A protein surface that mixes oily and charged groups poses two problems at once: a binder has to cover the nonpolar side chains, and it has to offer partners to any polar groups it cuts off from water. The site considered here, on a YCII-related domain-containing protein from Micrococcaceae, is such a surface, with methionines lying among charged residues on a helix beside a loop.

The target sequence is: MTAGDDPFGTTRQGRPVKKFMVLYTSPKPAEEALAEASPEAAEAGMKMWMDWAAKAGDGIVDLGTPLGGTKVLDGSSIADAEATLGGYSIIQADDLDAAVALMKGHPHFMSGEGATIQIHETLDIPGM

The binder is a nanobody (VHH) with the starting sequence: EVQLVESGGGLVKPGGSLRLSCAASGFTFSDPLMAWFRQAPGKEREFVSAIYQDGSTIYADSVKGRFTISRDNAKNSLYLQMNSLRAEDTAVYYCAAIGRDPSSLLHMYWGQGTLVTVSS

Predicted structure:
């Protein structure tokens, strides 16, 4: 039996959960999609997001927001760019597989062809 | 800290009415999006209704025309008027809110629930 395991078969206590940055890509910029949505579509979308949030429960750290206006800086220049990321959330889970499970059935996949969800594990800052 | 406290649950006969209340506190900078969910014995928690700060509302199909959600932004209170109650409305009803606390992260918050029993 390893440290942090409960010998009686309950959930493992004391093991730290990990945080993940979730990035939503959109088939079109989020600002455009929001402006074009019918009232019926906006209601259906909100209900689906609330249903997902209820199922994800304490796994959600920050529901996040849609993302808009985008600039790219490369050290010597600043340019406008297409908004390739449509939104973000922050979640927590035991590992990447569990983080993927939290995103199962997420409403973003209904937003159009090419919609994707990227899940990035956050890493500790050395010495912190 | 964010707190949501439901009240108004009880036993009622089919066809009867109940009014649920939820008192909310601890949010900063904006009024939250507020909602009711319910969970019947042995079933998953399900959406009932939501109301935006501007008074716009969303209802599950199963409750449209029978339930009315409302809010009092000055009191940070949420209400659910339930009319024409049916046995299938028996559940624990939960107040929920999406909003920001002092840490400024956007969270979904839950109350402890209030039991509604619809029985002859």
């Amino acid at each position: 039996m390893t440290a942090g395991d409960d010998p009686f078969g309950t959930t493992r206590q004391g093991r730290p959960v990990k945080k993940f940055m979730v990035l939503y890509t959109s088939p079109k910029p989020a600002e455009e999609a929001l402006a074009e949505a019918s009232p019926e579509a906006a209601e259906a979308g909100m209900k689906m997001w609330m249903d997902w949030a209820a199922k994800a429960g304490d796994g959600i750290v920050d529901l996040g927001t849609p993302l808009g206006g985008t600039k790219v800086l490369d050290g010597s220049s600043i340019a406008d760019a297409e908004a390739t990321l449509g939104g973000y959330s922050i979640i927590q889970a035991d590992d990447l597989d569990a983080a993927v499970a939290l995103m199962k059935g997420h409403p973003h996949f209904m937003s159009g062809e090419g919609a994707t969800i990227q899940i990035h594990e956050t890493l500790d800052i050395p010495g912190m | 800290e964010v707190q949501l406290v439901e009240s108004g649950g009880g036993l009622v006969k089919p066809g009867g009415s109940l009014r649920l209340s939820c008192a909310a506190s601890g949010f900063t900078f904006s009024d939250p999006l507020m909602a009711w969910f319910r969970q019947a014995p042995g079933k998953e928690r399900e959406f009932v209704s939501a109301i935006y700060q501007d008074g716009s509302t969303i209802y599950a199909d199963s409750v449209k025309g029978r339930f009315t959600i409302s809010r009092d932004n000055a009191k940070n209170s949420l209400y659910l008027q339930m009319n024409s109650l049916r046995a299938e409305d028996t559940a624990v009803y939960y107040c929920a809110a999406i909003g920001r606390d002092p840490s400024s992260l956007l969270h979904m918050y839950w109350g402890q629930g209030t039991l509604v029993t619809v029985s002859s």

Residues are numbered sequentially along each chain, not by an antibody scheme, and the nanobody's three binding loops are CDR1, CDR2 and CDR3. Every structure and outcome described here comes from a computed prediction of the interface, not from measurement. Each variant is made from the running best and compared with it. At first this is the starting design, which the prediction cannot place reliably on the target.

Changing leucine 106 to aspartate, in the binder's CDR3, lowers predicted affinity. Neither design has a dependable pose, so no particular contact accounts for the loss. The edit trades a nonpolar side chain for a carboxylate, which is costly to take out of water, and that may be the difficulty.

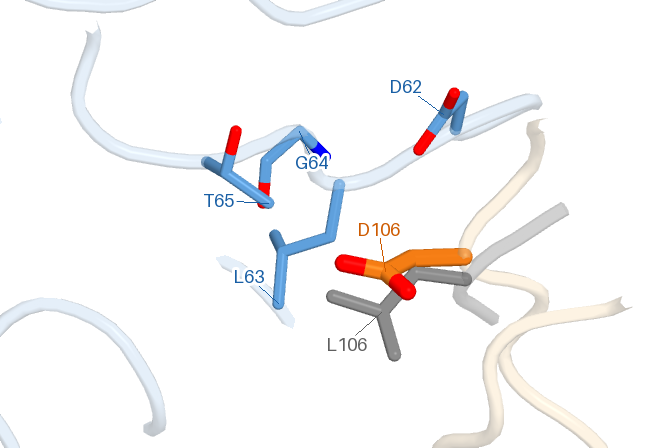
Binder leucine 106 to aspartate, with the old side chain in gray, the new one in orange, and target Asp62, Leu63, Gly64 and Thr65 in blue. In every panel, a dashed line is a polar contact in that particular model; some don't hold up in repeat predictions, and the text doesn't count them.

A variant with arginine 100 changed to asparagine, also in CDR3, underperforms the starting design in silico. A long, positively charged side chain gives way to a short neutral amide. With the binder's placement uncertain before and after, the effects of charge and reach cannot be told apart.

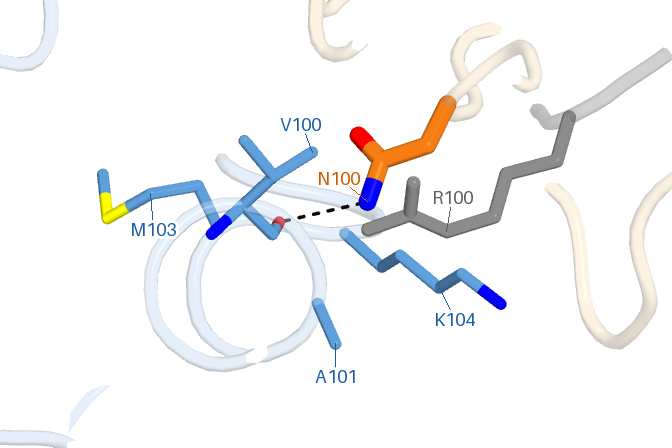
Binder arginine 100 to asparagine, with the old binder laid onto the new pose near target Val100, Ala101, Met103 and Lys104.

Editing isoleucine 98 to tryptophan, near the base of CDR3, gives lower predicted affinity. The double ring may be too bulky for this position, although the variant has no trustworthy pose in which to check that inference.

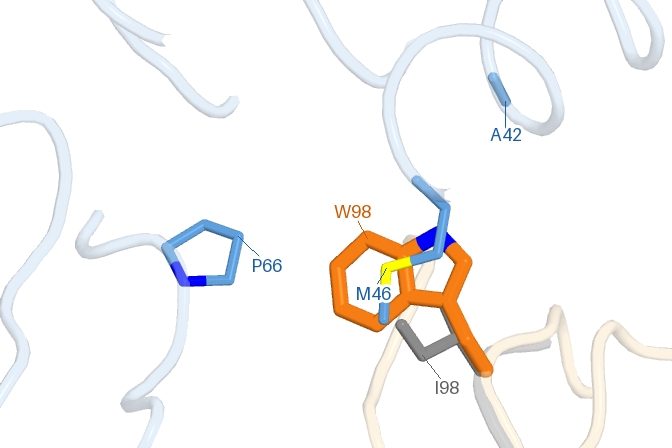
Binder isoleucine 98 to tryptophan, with the old binder superimposed on the new pose beside target Ala42, Met46 and Pro66.

With CDR3 leucine 106 changed to glycine, the binder underperforms in silico, and its position on the target stays unresolved. Glycine adds no charge, so charge alone cannot explain both results at this position. What glycine and aspartate share is the loss of leucine's nonpolar bulk.

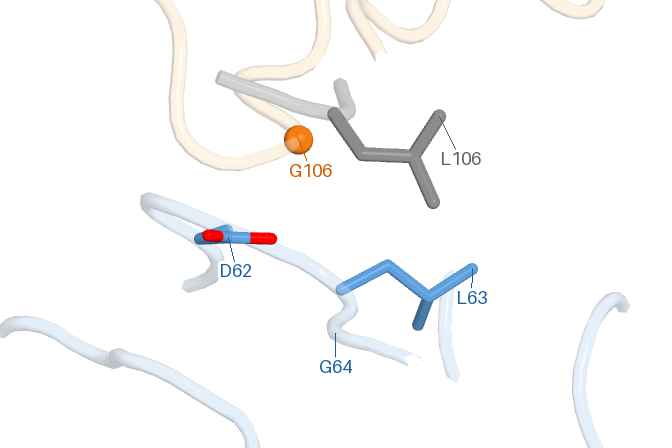
Binder leucine 106 to glycine, shown with target Asp62, Leu63 and Gly64.

In CDR2, changing isoleucine 58 to alanine lowers predicted affinity. The edit cuts a branched hydrocarbon back to a methyl group. Lost nonpolar surface is a plausible cause, but neither model is firm enough to identify a partner on the target.

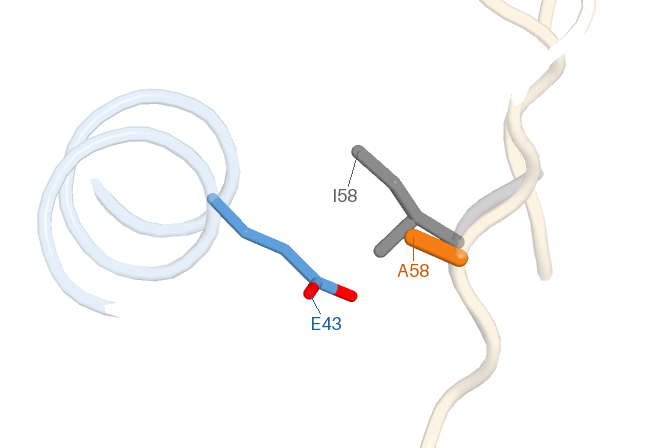
Binder isoleucine 58 to alanine, with the old binder laid onto the new pose near target Glu43.

Changing CDR3 isoleucine 98 to phenylalanine leaves predicted affinity about the same. No contacts could be assigned to the isoleucine, whereas the new ring rests against target Met50 and Leu63. A single ring thus seems to be tolerated where tryptophan is not. Sensible-looking contacts bring no clear advantage here, and the edit is not carried forward.

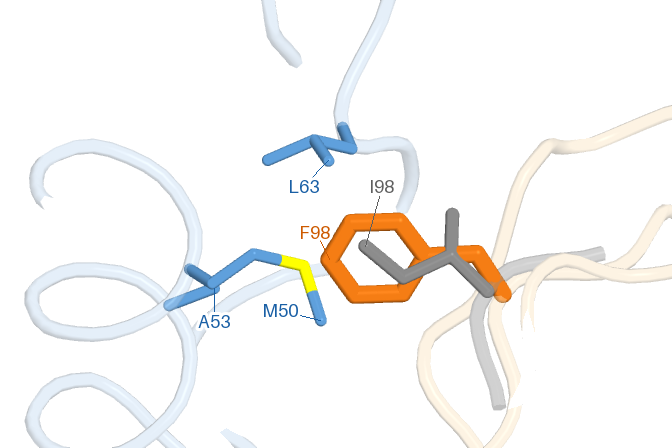
Binder isoleucine 98 to phenylalanine, shown with target Met50, Ala53 and Leu63.

The CDR1 edit of leucine 33 to alanine yields a variant that underperforms in silico. The leucine might meet the target or support the binder's own loops, but without a reliable pose the result remains unexplained.

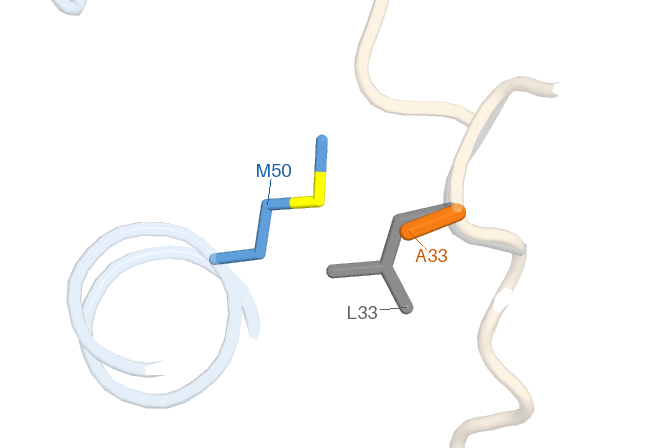
Binder leucine 33 to alanine, with the old binder superimposed on the new pose beside target Met50.

When CDR3 leucine 106 is changed to asparagine, predicted affinity is lower, and the docking remains uncertain. Asparagine is neutral and fairly close to leucine in shape, but polar. This strengthens the inference that the position calls for hydrophobic character. The starting design is still the running best.

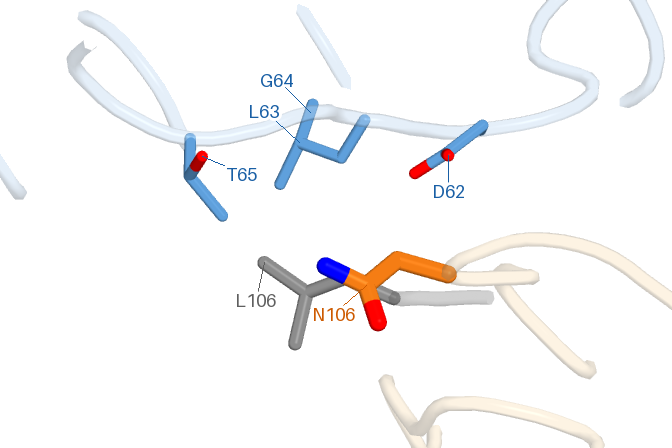
Binder leucine 106 to asparagine, shown with target Asp62, Leu63, Gly64 and Thr65.

Changing histidine 107 to lysine, in CDR3, makes predicted affinity far higher. The binder now adopts a well-defined pose, yet its Lys107 only grazes target Val61 and Leu63, too little contact to explain so large an effect. Perhaps a flexible, positively charged chain lets CDR3 settle against the target loop more readily than a rigid ring does. This variant becomes the running best, and Lys107 is carried forward.

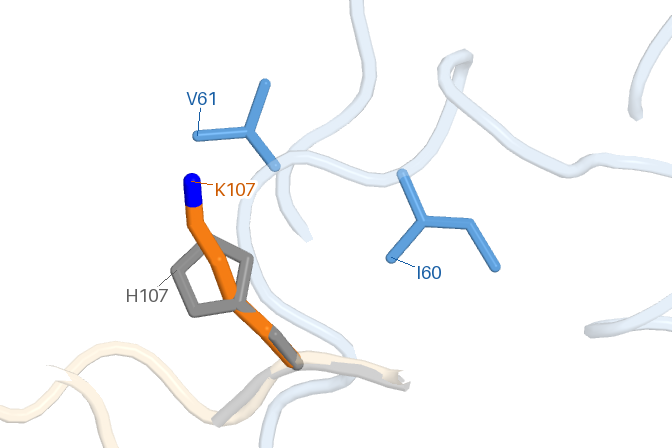
Binder histidine 107 to lysine, shown with target Ile60 and Val61.

On this background, editing CDR2 isoleucine 58 to phenylalanine leaves predicted affinity essentially unchanged. The isoleucine lies against Glu43 and Met46 on the target helix, and phenylalanine keeps both contacts while also reaching target Met50. Isoleucine apparently supplies enough nonpolar surface already, and it stays.

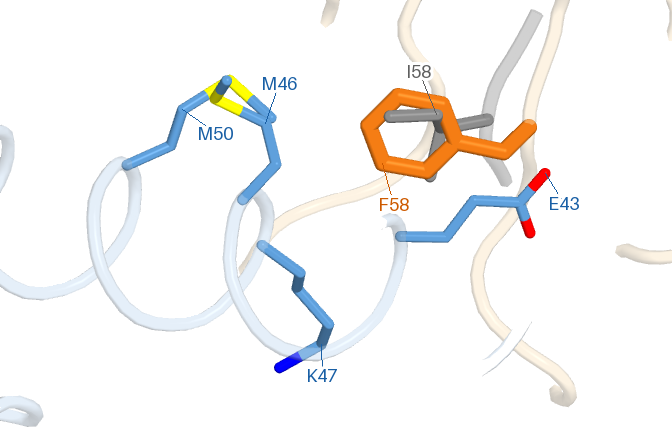
Binder isoleucine 58 to phenylalanine, shown with target Glu43, Met46, Lys47 and Met50.

A variant with CDR3 arginine 100 changed to glutamine underperforms the running best by a wide margin in silico. The arginine merely brushes target Thr65, but without it the binder loses its defined pose. That light contact does not explain the result. Since both amides tried here do worse, arginine's charge or length probably matters, perhaps in shaping CDR3 or in complementing a target that is acidic overall.

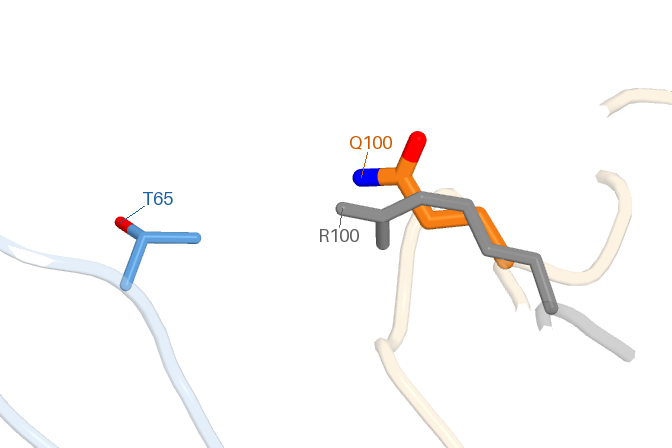
Binder arginine 100 to glutamine, shown with target Thr65.

Changing CDR3 leucine 106 to arginine makes predicted affinity far lower. In the running best, the backbone of binder Leu106 forms hydrogen bonds with target Asp62 and with the backbone of target Leu63, and the two leucines nestle together. With arginine, no reliable pose remains. Arginine has the same backbone groups, so the likely lesson is that nonpolar packing holds those groups in register, a reading that also fits aspartate, glycine and asparagine.

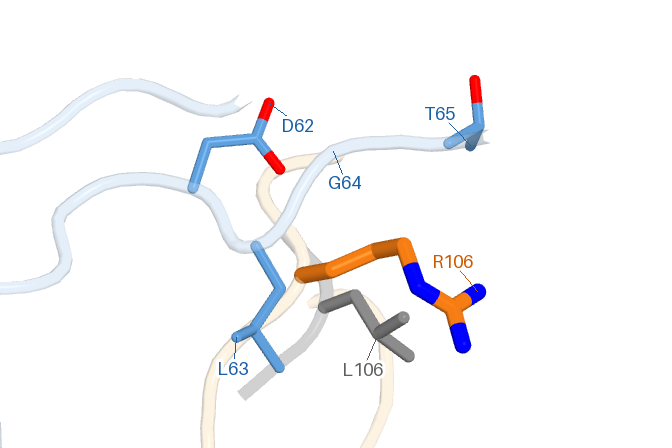
Binder leucine 106 to arginine, shown with target Asp62, Leu63, Gly64 and Thr65.

The CDR3 edit of methionine 108 to leucine lowers predicted affinity. Both side chains touch target Ala53, so the contacts do not distinguish them. The unbranched, flexible methionine may simply conform better to the space beside the helix.

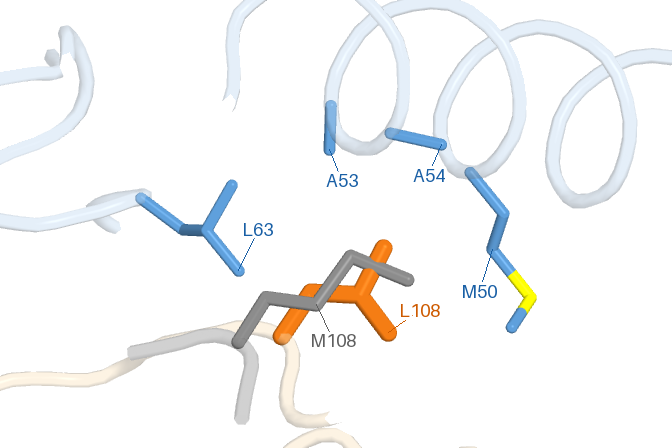
Binder methionine 108 to leucine, shown with target Met50, Ala53, Ala54 and Leu63.

With CDR2 isoleucine 58 changed to histidine, the binder greatly underperforms in silico. Histidine stays against target Glu43 and even forms a hydrogen bond to it, but the contact with target Met46 is gone. A hydrogen bond that competes with water is often poor compensation for lost hydrophobic packing. Together with alanine and phenylalanine, this suggests that the position needs a sizeable nonpolar side chain.

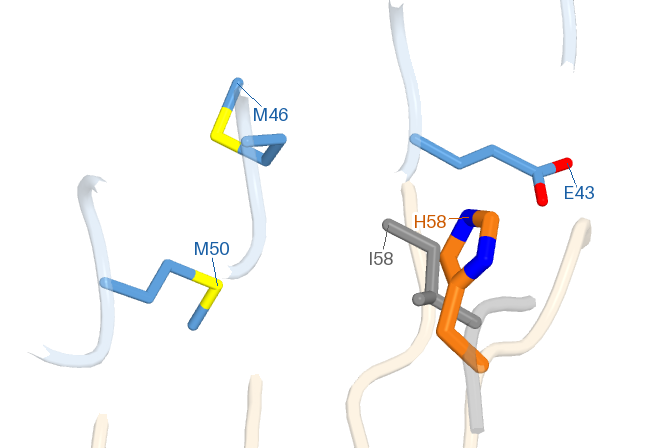
Binder isoleucine 58 to histidine, shown with target Glu43, Met46 and Met50.

A variant with serine 104 changed to glycine, in CDR3, outperforms the running best in silico. Neither residue makes a persistent contact with the target, so the effect is presumably indirect. Glycine allows backbone angles that other residues resist, which may ease the turn leading into binder Leu105 and Leu106. Gly104 joins Lys107 in the running best.

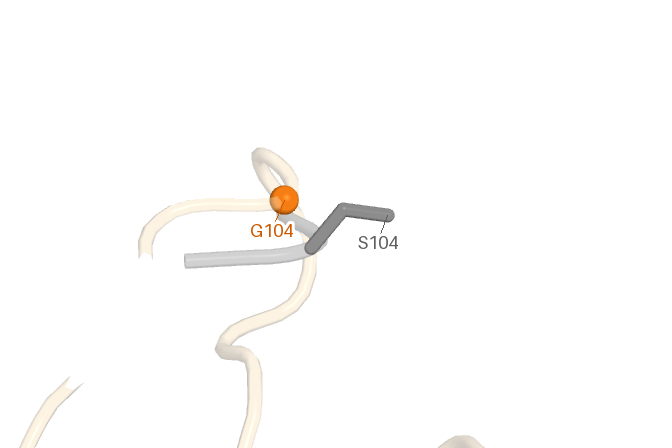
Binder serine 104 to glycine, with no target residue close enough to be drawn.

Changing proline 32 to phenylalanine, in CDR1, gives higher predicted affinity. Neither side chain steadily touches the target, but contacts change elsewhere. Binder Asp61 gains a salt bridge with target Lys47, binder Lys64 gains one with target Glu43, and binder Lys107 now forms a hydrogen bond to the backbone of target Val61. Binder Ile98 meanwhile loses its contact with target Leu63. Removing proline's constraint or adding the aromatic ring may adjust how the binder sits. Phe32 is carried forward.

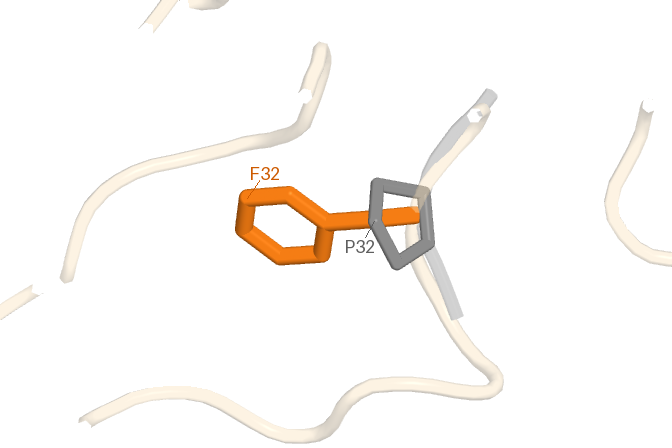
Binder proline 32 to phenylalanine, with no target residue near enough to appear.

Editing glycine 99 to asparagine, in CDR3, gives lower predicted affinity. Neither residue holds a contact with the target, yet the pose shifts. Binder Arg45, Phe47 and Met108 gain packing against target Ala54, Asp51 and Leu63, respectively. In exchange, binder Ala50 leaves target Met50, binder Tyr52 leaves target Met46, and the hydrogen bond from binder Lys107 to target Val61 disappears. A side chain here seems to push the binder into a less favorable fit, and Gly99 stays.

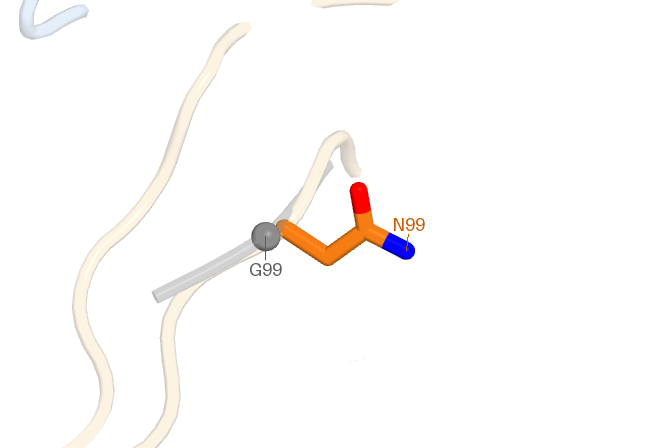
Binder glycine 99 to asparagine, with no target residue close enough to be shown.

The best design overall carries three edits: histidine 107 to lysine, serine 104 to glycine and proline 32 to phenylalanine. Its predicted affinity is far higher than that of the starting design, and its interface is modelled with confidence.

Its sequence is: EVQLVESGGGLVKPGGSLRLSCAASGFTFSDFLMAWFRQAPGKEREFVSAIYQDGSTIYADSVKGRFTISRDNAKNSLYLQMNSLRAEDTAVYYCAAIGRDPSGLLKMYWGQGTLVTVSS

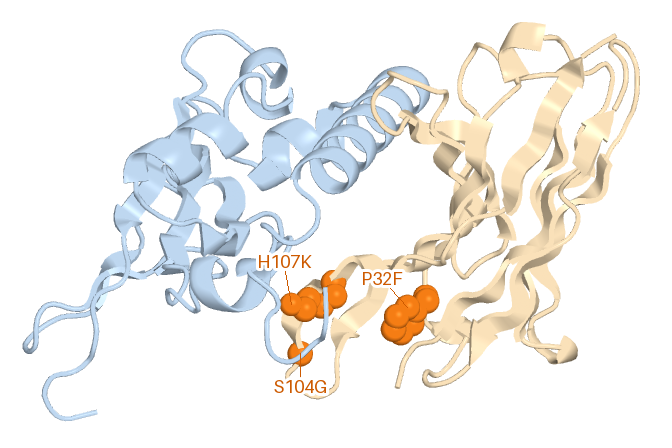
The whole final complex, with the target in pale blue, the binder in pale orange and the side chains that differ from the start as orange spheres.

Against this target, the predictions favor a broad nonpolar cover for the helix, drawn from the nanobody's framework as well as its loops. Binder Phe37, Phe47, Ala50 and Ile98 surround target Met50, binder Tyr52 and Ile58 cover target Met46, and binder Met108 and Trp110 meet target Ala53 and Ala54, respectively. Polar partners border this patch. Binder Asp61 and Lys64 pair with target Lys47 and Glu43, while the backbones of binder Tyr59 and Phe47 form hydrogen bonds to target Lys47 and Asp51. Along the target loop, the favored binder has Leu105 against target Asp62, Leu106 combining packing with backbone hydrogen bonds, and Lys107 reaching the backbone of target Val61.

The predictions accept isoleucine or phenylalanine at binder positions 58 and 98 and prefer methionine to leucine at 108. They also favor Phe32, Gly99, Arg100 and Gly104, binder residues that touch the target little or not at all. The changes they disfavor in the binder are a polar or charged residue or glycine at 106, alanine or histidine at 58, tryptophan at 98, alanine at 33, asparagine at 99, and a neutral amide in place of Arg100.